# Mutating a nanobody against an RNA polymerase alpha C-terminal domain protein

The target was an RNA polymerase alpha subunit C-terminal domain-containing protein from Bacteroidota.

Target sequence: MIMNKQAQTHPIATLETTVEFREACRKHGFETFEELLEIQSEDLTGKYCFSMHNLMEFVEIARKLGLEDEIKEGDWW

Starting nanobody, numbered sequentially along the chain: EVQLVESGGGLVQPGGSLRLSCAASGRTESIVIMGWFRQAPGQEREFVALINIRTGKKDYSDSAKGRFTISRDNAKNTVYLQMNSLKPEDTGVYFCAALAYSGYWYAYWGQGTQVTVSS

Predicted structure:
């Protein structure tokens, strides 16, 4: 699939995710996957209380979308 | 690259116990999280338990809490899942998973080990 360079957002509601992941996102008002990609990885687990299961799902979704290089570097632990 | 090999599955009566093992090999120093997922026929793969390899922090699904215990032996690059009070609903293929980082994030999966809980 060729990426569209001008409008590359992925509403979380359109993604195939677990209920747990959608609930974690809804709780903090995240609407697009790109919003998660802007968050430092330590903050996802700390400030936003994402579980390790949520993190694994986040990484897998990013890979399916071809966005794994956009994940903010950090020491998750 | 990381390889994961599960063992310890089998047939057990309801109320019984099993201990699964997952041995990691290859670039194991890159592993951050290891754990277990399971899949019953016709169902999506579901989370069971995860452990942070460095800190020992553990995370369990609701169905696993109170019955299953994840643990690690870092010297052997191995994680274990102690499953107690097994129920027919626990039947499925149990997959070891690892989340690794070495400049890029990768998830690795084993081939699975069968657990069958029936009378």
């Amino acid at each position: 699939m060729i990426m569209n360079k001008q409008a590359q957002t992925h509403p979380i509601a359109t993604l195939e995710t677990t209920v747990e992941f959608r609930e974690a996102c809804r709780k903090h008002g995240f609407e697009t996957f790109e919003e998660l990609l802007e968050i430092q990885s330590e903050d996802l687990t700390g400030k936003y209380c994402f579980s390790m299961h949520n993190l694994m799902e986040f990484v897998e979704i990013a890979r399916k979308l071809g966005l794994e290089d956009e994940i903010k570097e950090g020491d998750w632990w | 690259e990381v390889q994961l090999v599960e063992s310890g599955g089998g047939l057990v009566q309801p109320g019984g116990s099993l201990r699964l093992s997952c041995a990691a090999s290859g670039r194991t120093e890159s592993i951050v999280i290891m754990g277990w997922f399971r899949q019953a026929p016709g169902q999506e793969r579901e989370f069971v338990a995860l452990i942070n390899i460095r800190t020992g922090k553990k995370d369990y699904s609701d169905s696993a809490k109170g019955r299953f215990t994840i643990s690690r032996d870092n010297a052997k690059n191995t994680v274990y899942l102690q499953m107690n009070s097994l129920k027919p609903e626990d039947t499925g293929v149990y997959f070891c998973a690892a989340l690794a980082y070495s400049g890029y994030w990768y998830a690795y999966w084993g081939q699975g080990t069968q657990v069958t809980v029936s009378s």

All structures and binding effects here were computed with a model, and none was measured.

1. Y104R+A107I was predicted to bind far better than the starting design. In the binder's CDR3, Y104 had only grazed target D69, whereas R104 lay against target E68 and formed salt bridges with both E68 and D69. Nearby, the small A107 had hardly reached target E60, but I107 packed against target M56, V59 and E60. Pairing charges and covering a greasy surface could each have helped. Both mutations were carried forward.

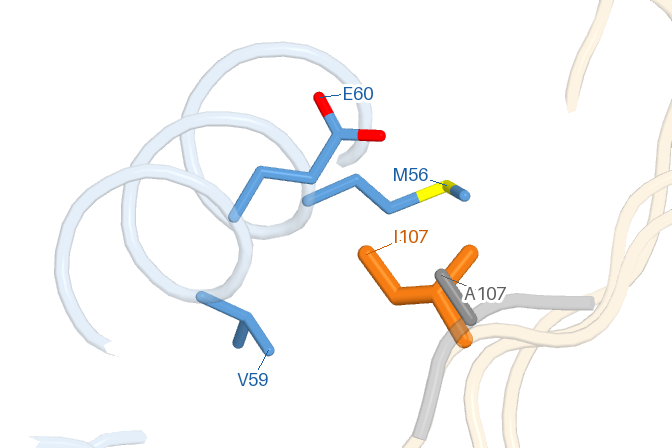
A107I beside target M56, V59 and E60, with the old side chain in gray, the new one in orange and target residues in blue. The close-ups each come from a single predicted structure, whose polar contacts are dashed; the text counts only contacts that most of the models share.

2. K58M+D59N was predicted to be neutral relative to the best design so far. Position 58 in the binder's CDR2 only brushed target M52, as either lysine or methionine. Binder N59 still rested on M52, and its hydrogen bond moved from the backbone of M52 to that of target H53. One similar contact seemed to replace another, and neither mutation was kept.

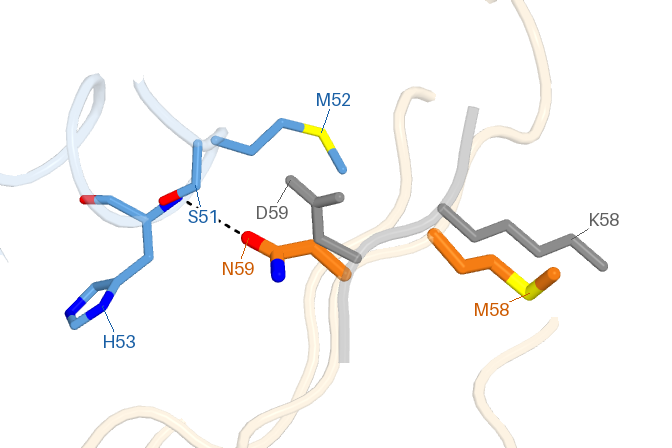
D59N and K58M near target S51, M52 and H53.

3. V32T+D59Y came out behind in the prediction. V32, in the binder's CDR1, had leaned on target W77, a contact the more polar threonine did not hold. Binder Y59 still touched target M52 but lacked the aspartate's hydrogen bond to its backbone. Either loss could have been responsible, and the pair was dropped.

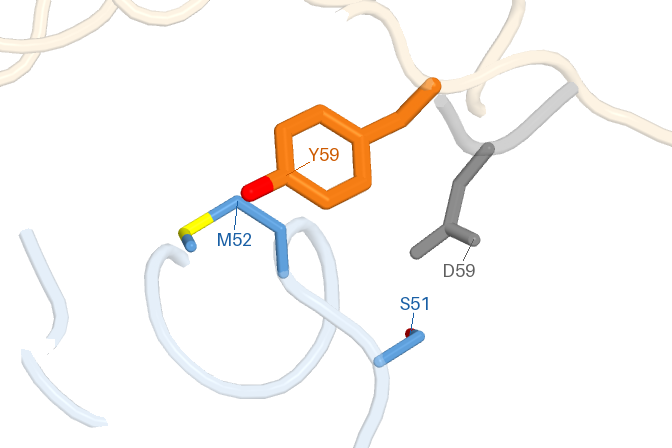
D59Y next to target S51 and M52.

4. L50P+L99R was far less likely to bind, by the model, which found no convincing way to place it on the target. Binder L50 had covered target M52, H53 and M56, and binder L99 had covered target L55, M56 and V59. Proline can distort a beta strand, and arginine would bring a charge onto a hydrophobic patch, but without a reliable structure these remained guesses. Both leucines stayed.

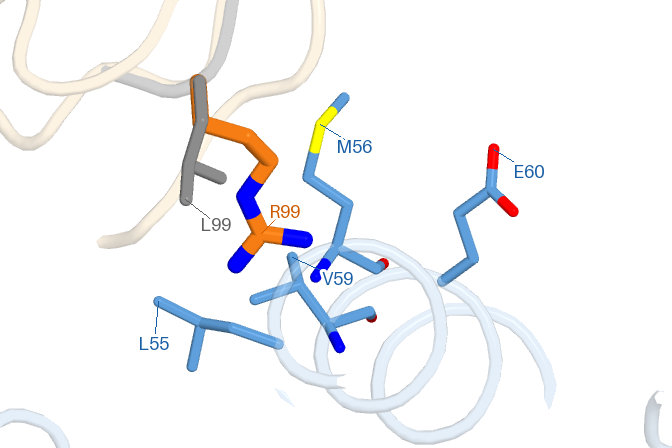
L99R, with the mutant laid onto the earlier design's pose, beside target L55, M56, V59 and E60.

5. L50F+Y101F left predicted affinity about the same. Binder F50 met the same target residues as the leucine: M52, H53 and M56. In the binder's CDR3, F101 still lay against target E73, but without a hydroxyl it lost the hydrogen bond. A few packing contacts came and went elsewhere. The two phenylalanines appeared to be tolerated together, but were not adopted.

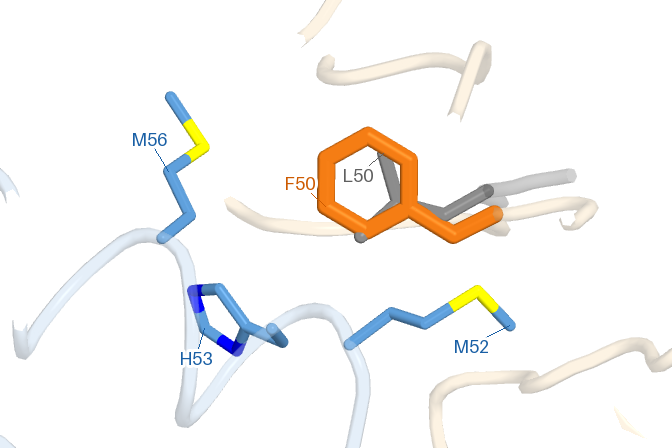
L50F against target M52, H53 and M56.

6. E29F+N52D came out far ahead in the prediction. The mutated residues themselves explained little: binder F29 just reached target W77, where the glutamate had made no lasting contact, and binder D52 added a faint touch on target W76 to the one on target M52. The clearer change was at binder W105, which now packed against target E73 and hydrogen-bonded to the backbone of target K72 and E73. The mutations may have helped indirectly, by shifting how the loops sat. This became the best design so far.

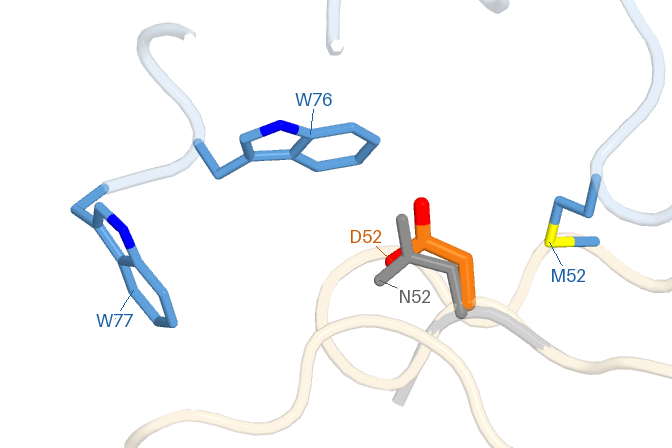
N52D near target M52, W76 and W77.

7. V32R+R104I was predicted to be deleterious. Binder V32 had by now been touching both target W76 and W77, and arginine kept only W76. Binder I104 still lay against target E68 but could not form the salt bridges to E68 and D69, and binder W105 lost both backbone hydrogen bonds. The mutant was discarded, having put a charge by the aromatic rings and removed one from the acidic patch.

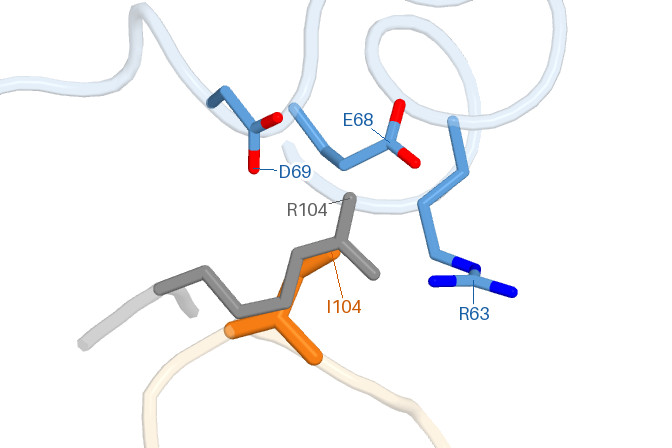
R104I near target R63, E68 and D69.

8. With F29E+R54Q, predicted affinity was far lower. Returning binder position 29 to glutamate removed its light touch on target W77. In CDR2, binder R54 had lain against target W76 and W77 and hydrogen-bonded to the W76 backbone, while the shorter, neutral glutamine scarcely reached W76. Binder W105 also lost its contacts with target K72 and E73. Arginine pairs well with aromatic rings, so its removal plausibly contributed. Neither mutation was retained.

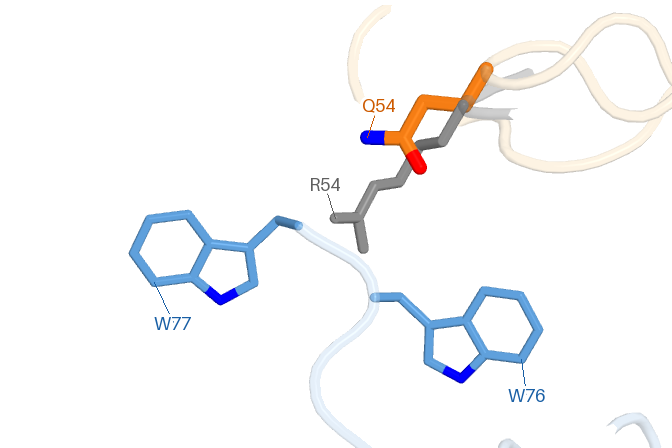
R54Q beside target W76 and W77.

9. D52S+Y101F was predicted to bind worse. Binder S52 gave up the aspartate's faint contact with target W76. Binder F101 again lost the hydrogen bond to target E73, though it now also touched target W77. The backbone hydrogen bonds made by binder R54 and W105 disappeared too. Y101F had been part of a neutral pair in mutant 5, which cast suspicion on D52S, although the background had changed since then. The pair was set aside.

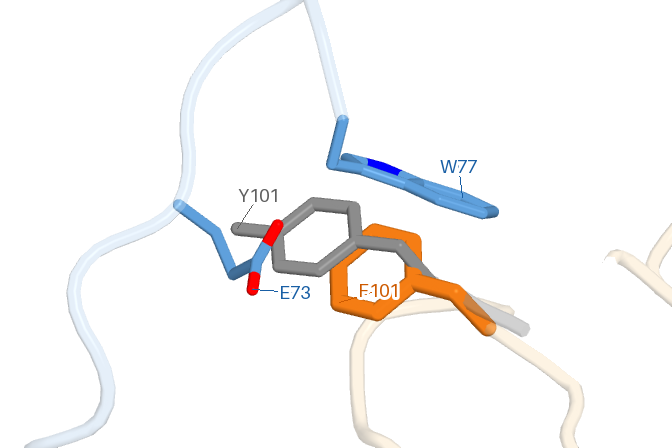
Y101F with target E73 and W77.

10. L50P+R104G fell far behind in the prediction and was rejected. Binder P50 reached only target M52, giving up H53 and M56, and binder D59 lost its hold on M52. Glycine at binder position 104 had no side chain to offer target E68 and D69. With hydrophobic packing and salt bridges removed at once, the cost could not be divided between them.

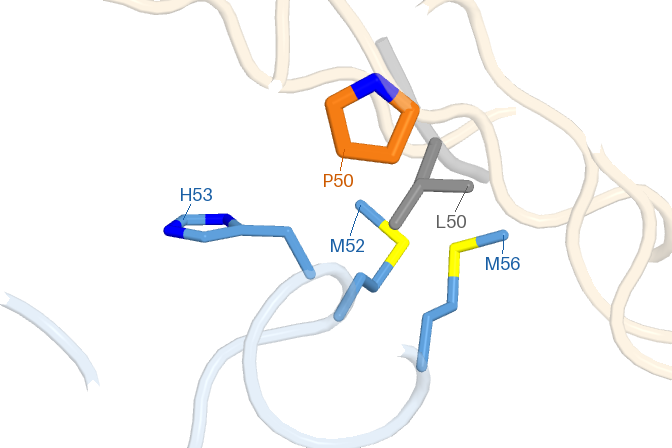
L50P facing target M52, H53 and M56.

11. F29W+S30L was less likely to bind, by the model. In the binder's CDR1, W29 lost the phenylalanine's marginal contact with target W77, and L30 only skimmed that residue, as the serine had. The extra bulk added no packing, and binder W105 lost both backbone hydrogen bonds, for reasons the local contacts did not reveal. The best design so far was unchanged.

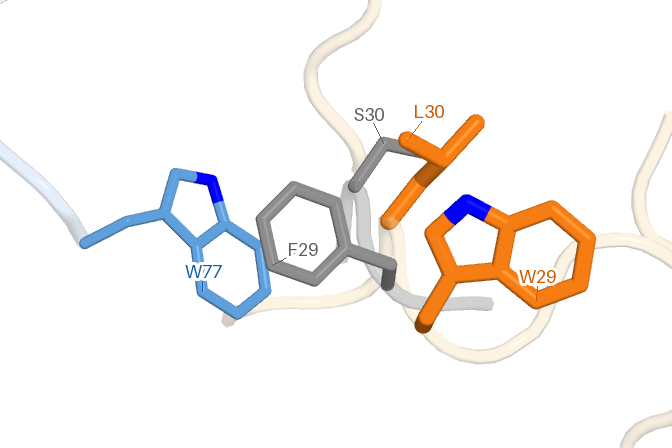
F29W and S30L near target W77.

12. D59F+R104Q was predicted to be strongly deleterious. Like the tyrosine in mutant 3, binder F59 touched target M52 without bonding to its backbone. Binder Q104 made a hydrogen bond to target D69 in place of two salt bridges and the packing on target E68, and binder W105 let go of target K72 and E73. A neutral polar group seemed a poor substitute for arginine, though D59F may have shared the blame. Neither was kept.

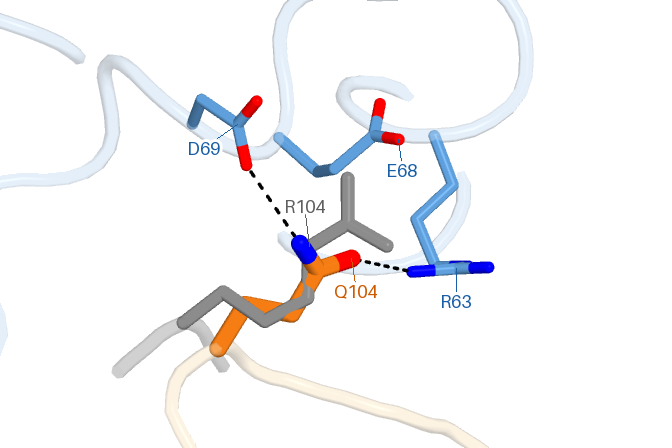
R104Q near target R63, E68 and D69.

13. V32I+Y106T was predicted to bind better. Binder I32 packed against target W76 and W77 just as valine had, and binder position 106 made no consistent target contact as either tyrosine or threonine. Isoleucine's extra carbon may have fitted the rings more snugly, but the contacts did not explain the gain. Both mutations joined the best design so far.

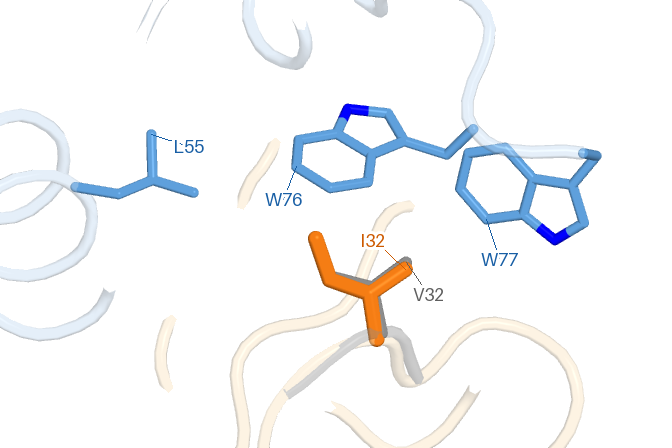
V32I beside target L55, W76 and W77.

14. For I33S+Y101H, predicted affinity was lower. Binder S33 still touched target M52, and binder H101 kept both the packing and the hydrogen bond with target E73. Losses appeared elsewhere, between binder R54 and target W76, binder D59 and target M52, and binder W105 and target K72. The smaller side chains may have supported their neighbours less well, and they were not carried forward.

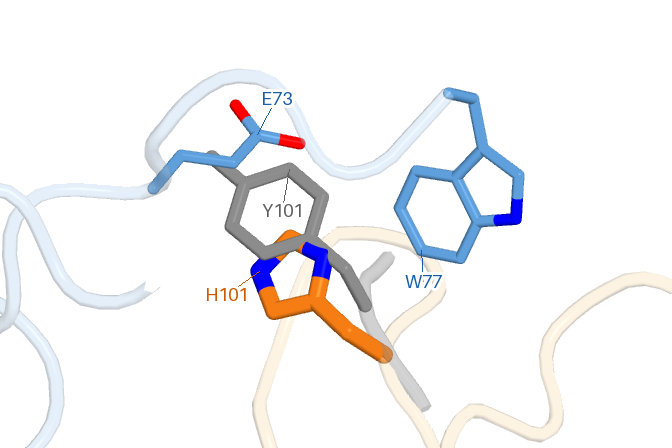
Y101H with target E73 and W77.

15. R104I+W105Y came out behind in the prediction. Binder I104 again forfeited the salt bridges to target E68 and D69. Binder Y105 kept the packing on target V59, I71 and W76 and found hydrogen bonds to target S41 and W76, but lost those to the K72 and E73 backbone. Binder Y101 also stopped bonding to target E73. The new bonds apparently did not make up for the losses, so R104 and W105 stayed.

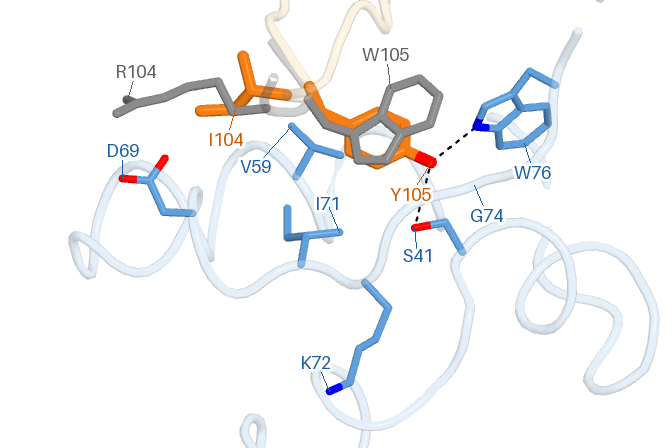
W105Y and R104I among target S41, V59, D69, I71, K72, G74 and W76.

16. F29Y+L50Y was predicted to bind far worse and was dropped. Binder Y29 grazed target W77 as before, and binder Y50 kept the leucine's partners, target M52, H53 and M56, while binder W105 lost its hydrogen bond to the target E73 backbone. These modest changes did not account for so large a drop. Since phenylalanine had been tolerated at position 50, burying the tyrosine's hydroxyl was one possible cause, but F29Y could not be ruled out.

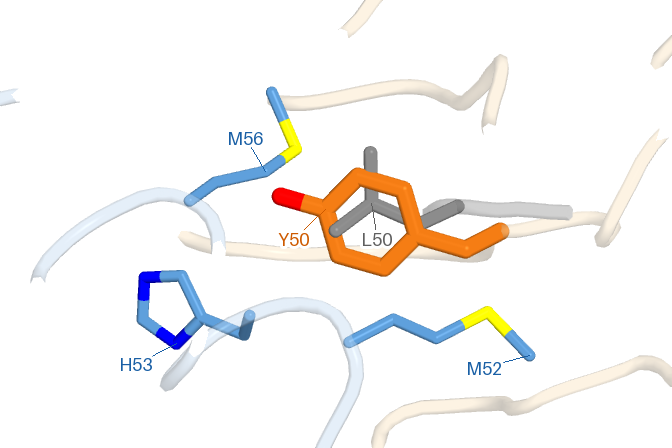
L50Y against target M52, H53 and M56.

The best design overall was mutant 13, carrying E29F+V32I+N52D+Y104R+Y106T+A107I. It had a confidently modelled interface and was predicted to bind far better than the starting nanobody.

Final sequence: EVQLVESGGGLVQPGGSLRLSCAASGRTFSIIIMGWFRQAPGQEREFVALIDIRTGKKDYSDSAKGRFTISRDNAKNTVYLQMNSLKPEDTGVYFCAALAYSGRWTIYWGQGTQVTVSS

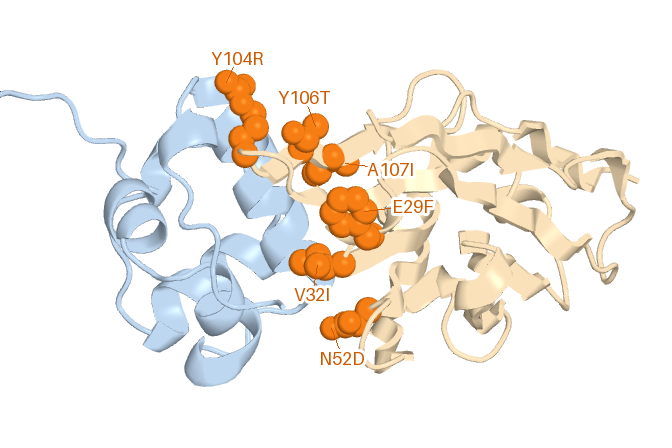
The whole final complex, with the target in pale blue, the binder in pale orange and side chains that differ from the start as orange spheres.

For this target, the predictions favored hydrophobic cover over the helical surface of M52, H53, L55, M56 and V59, supplied by binder I33, F37, F47, L50, L99 and I107. They favored arginine at binder position 104, facing target E68 and D69, and tryptophan at 105, packing on target V59, I71 and W76 and bonding to the K72 and E73 backbone. Around target W76 and W77, they favored a branched hydrophobic residue at binder position 32 and arginine at 54. Binder F29 and D52 were favored as a pair despite little direct contact. Position 59 suited a small hydrogen-bonding side chain, aspartate or asparagine, and Y101 reached target E73, though its hydroxyl was not clearly needed.

Mutations always came in pairs, so the warnings are inferences too. The predictions argued against removing the charge at binder position 104, proline or tyrosine at 50, arginine at 99, polar or charged residues at 32, and aromatic rings at 59. They also favored leaving binder W105 undisturbed: once its two backbone hydrogen bonds had formed, every mutant that came out behind had lost at least one of them.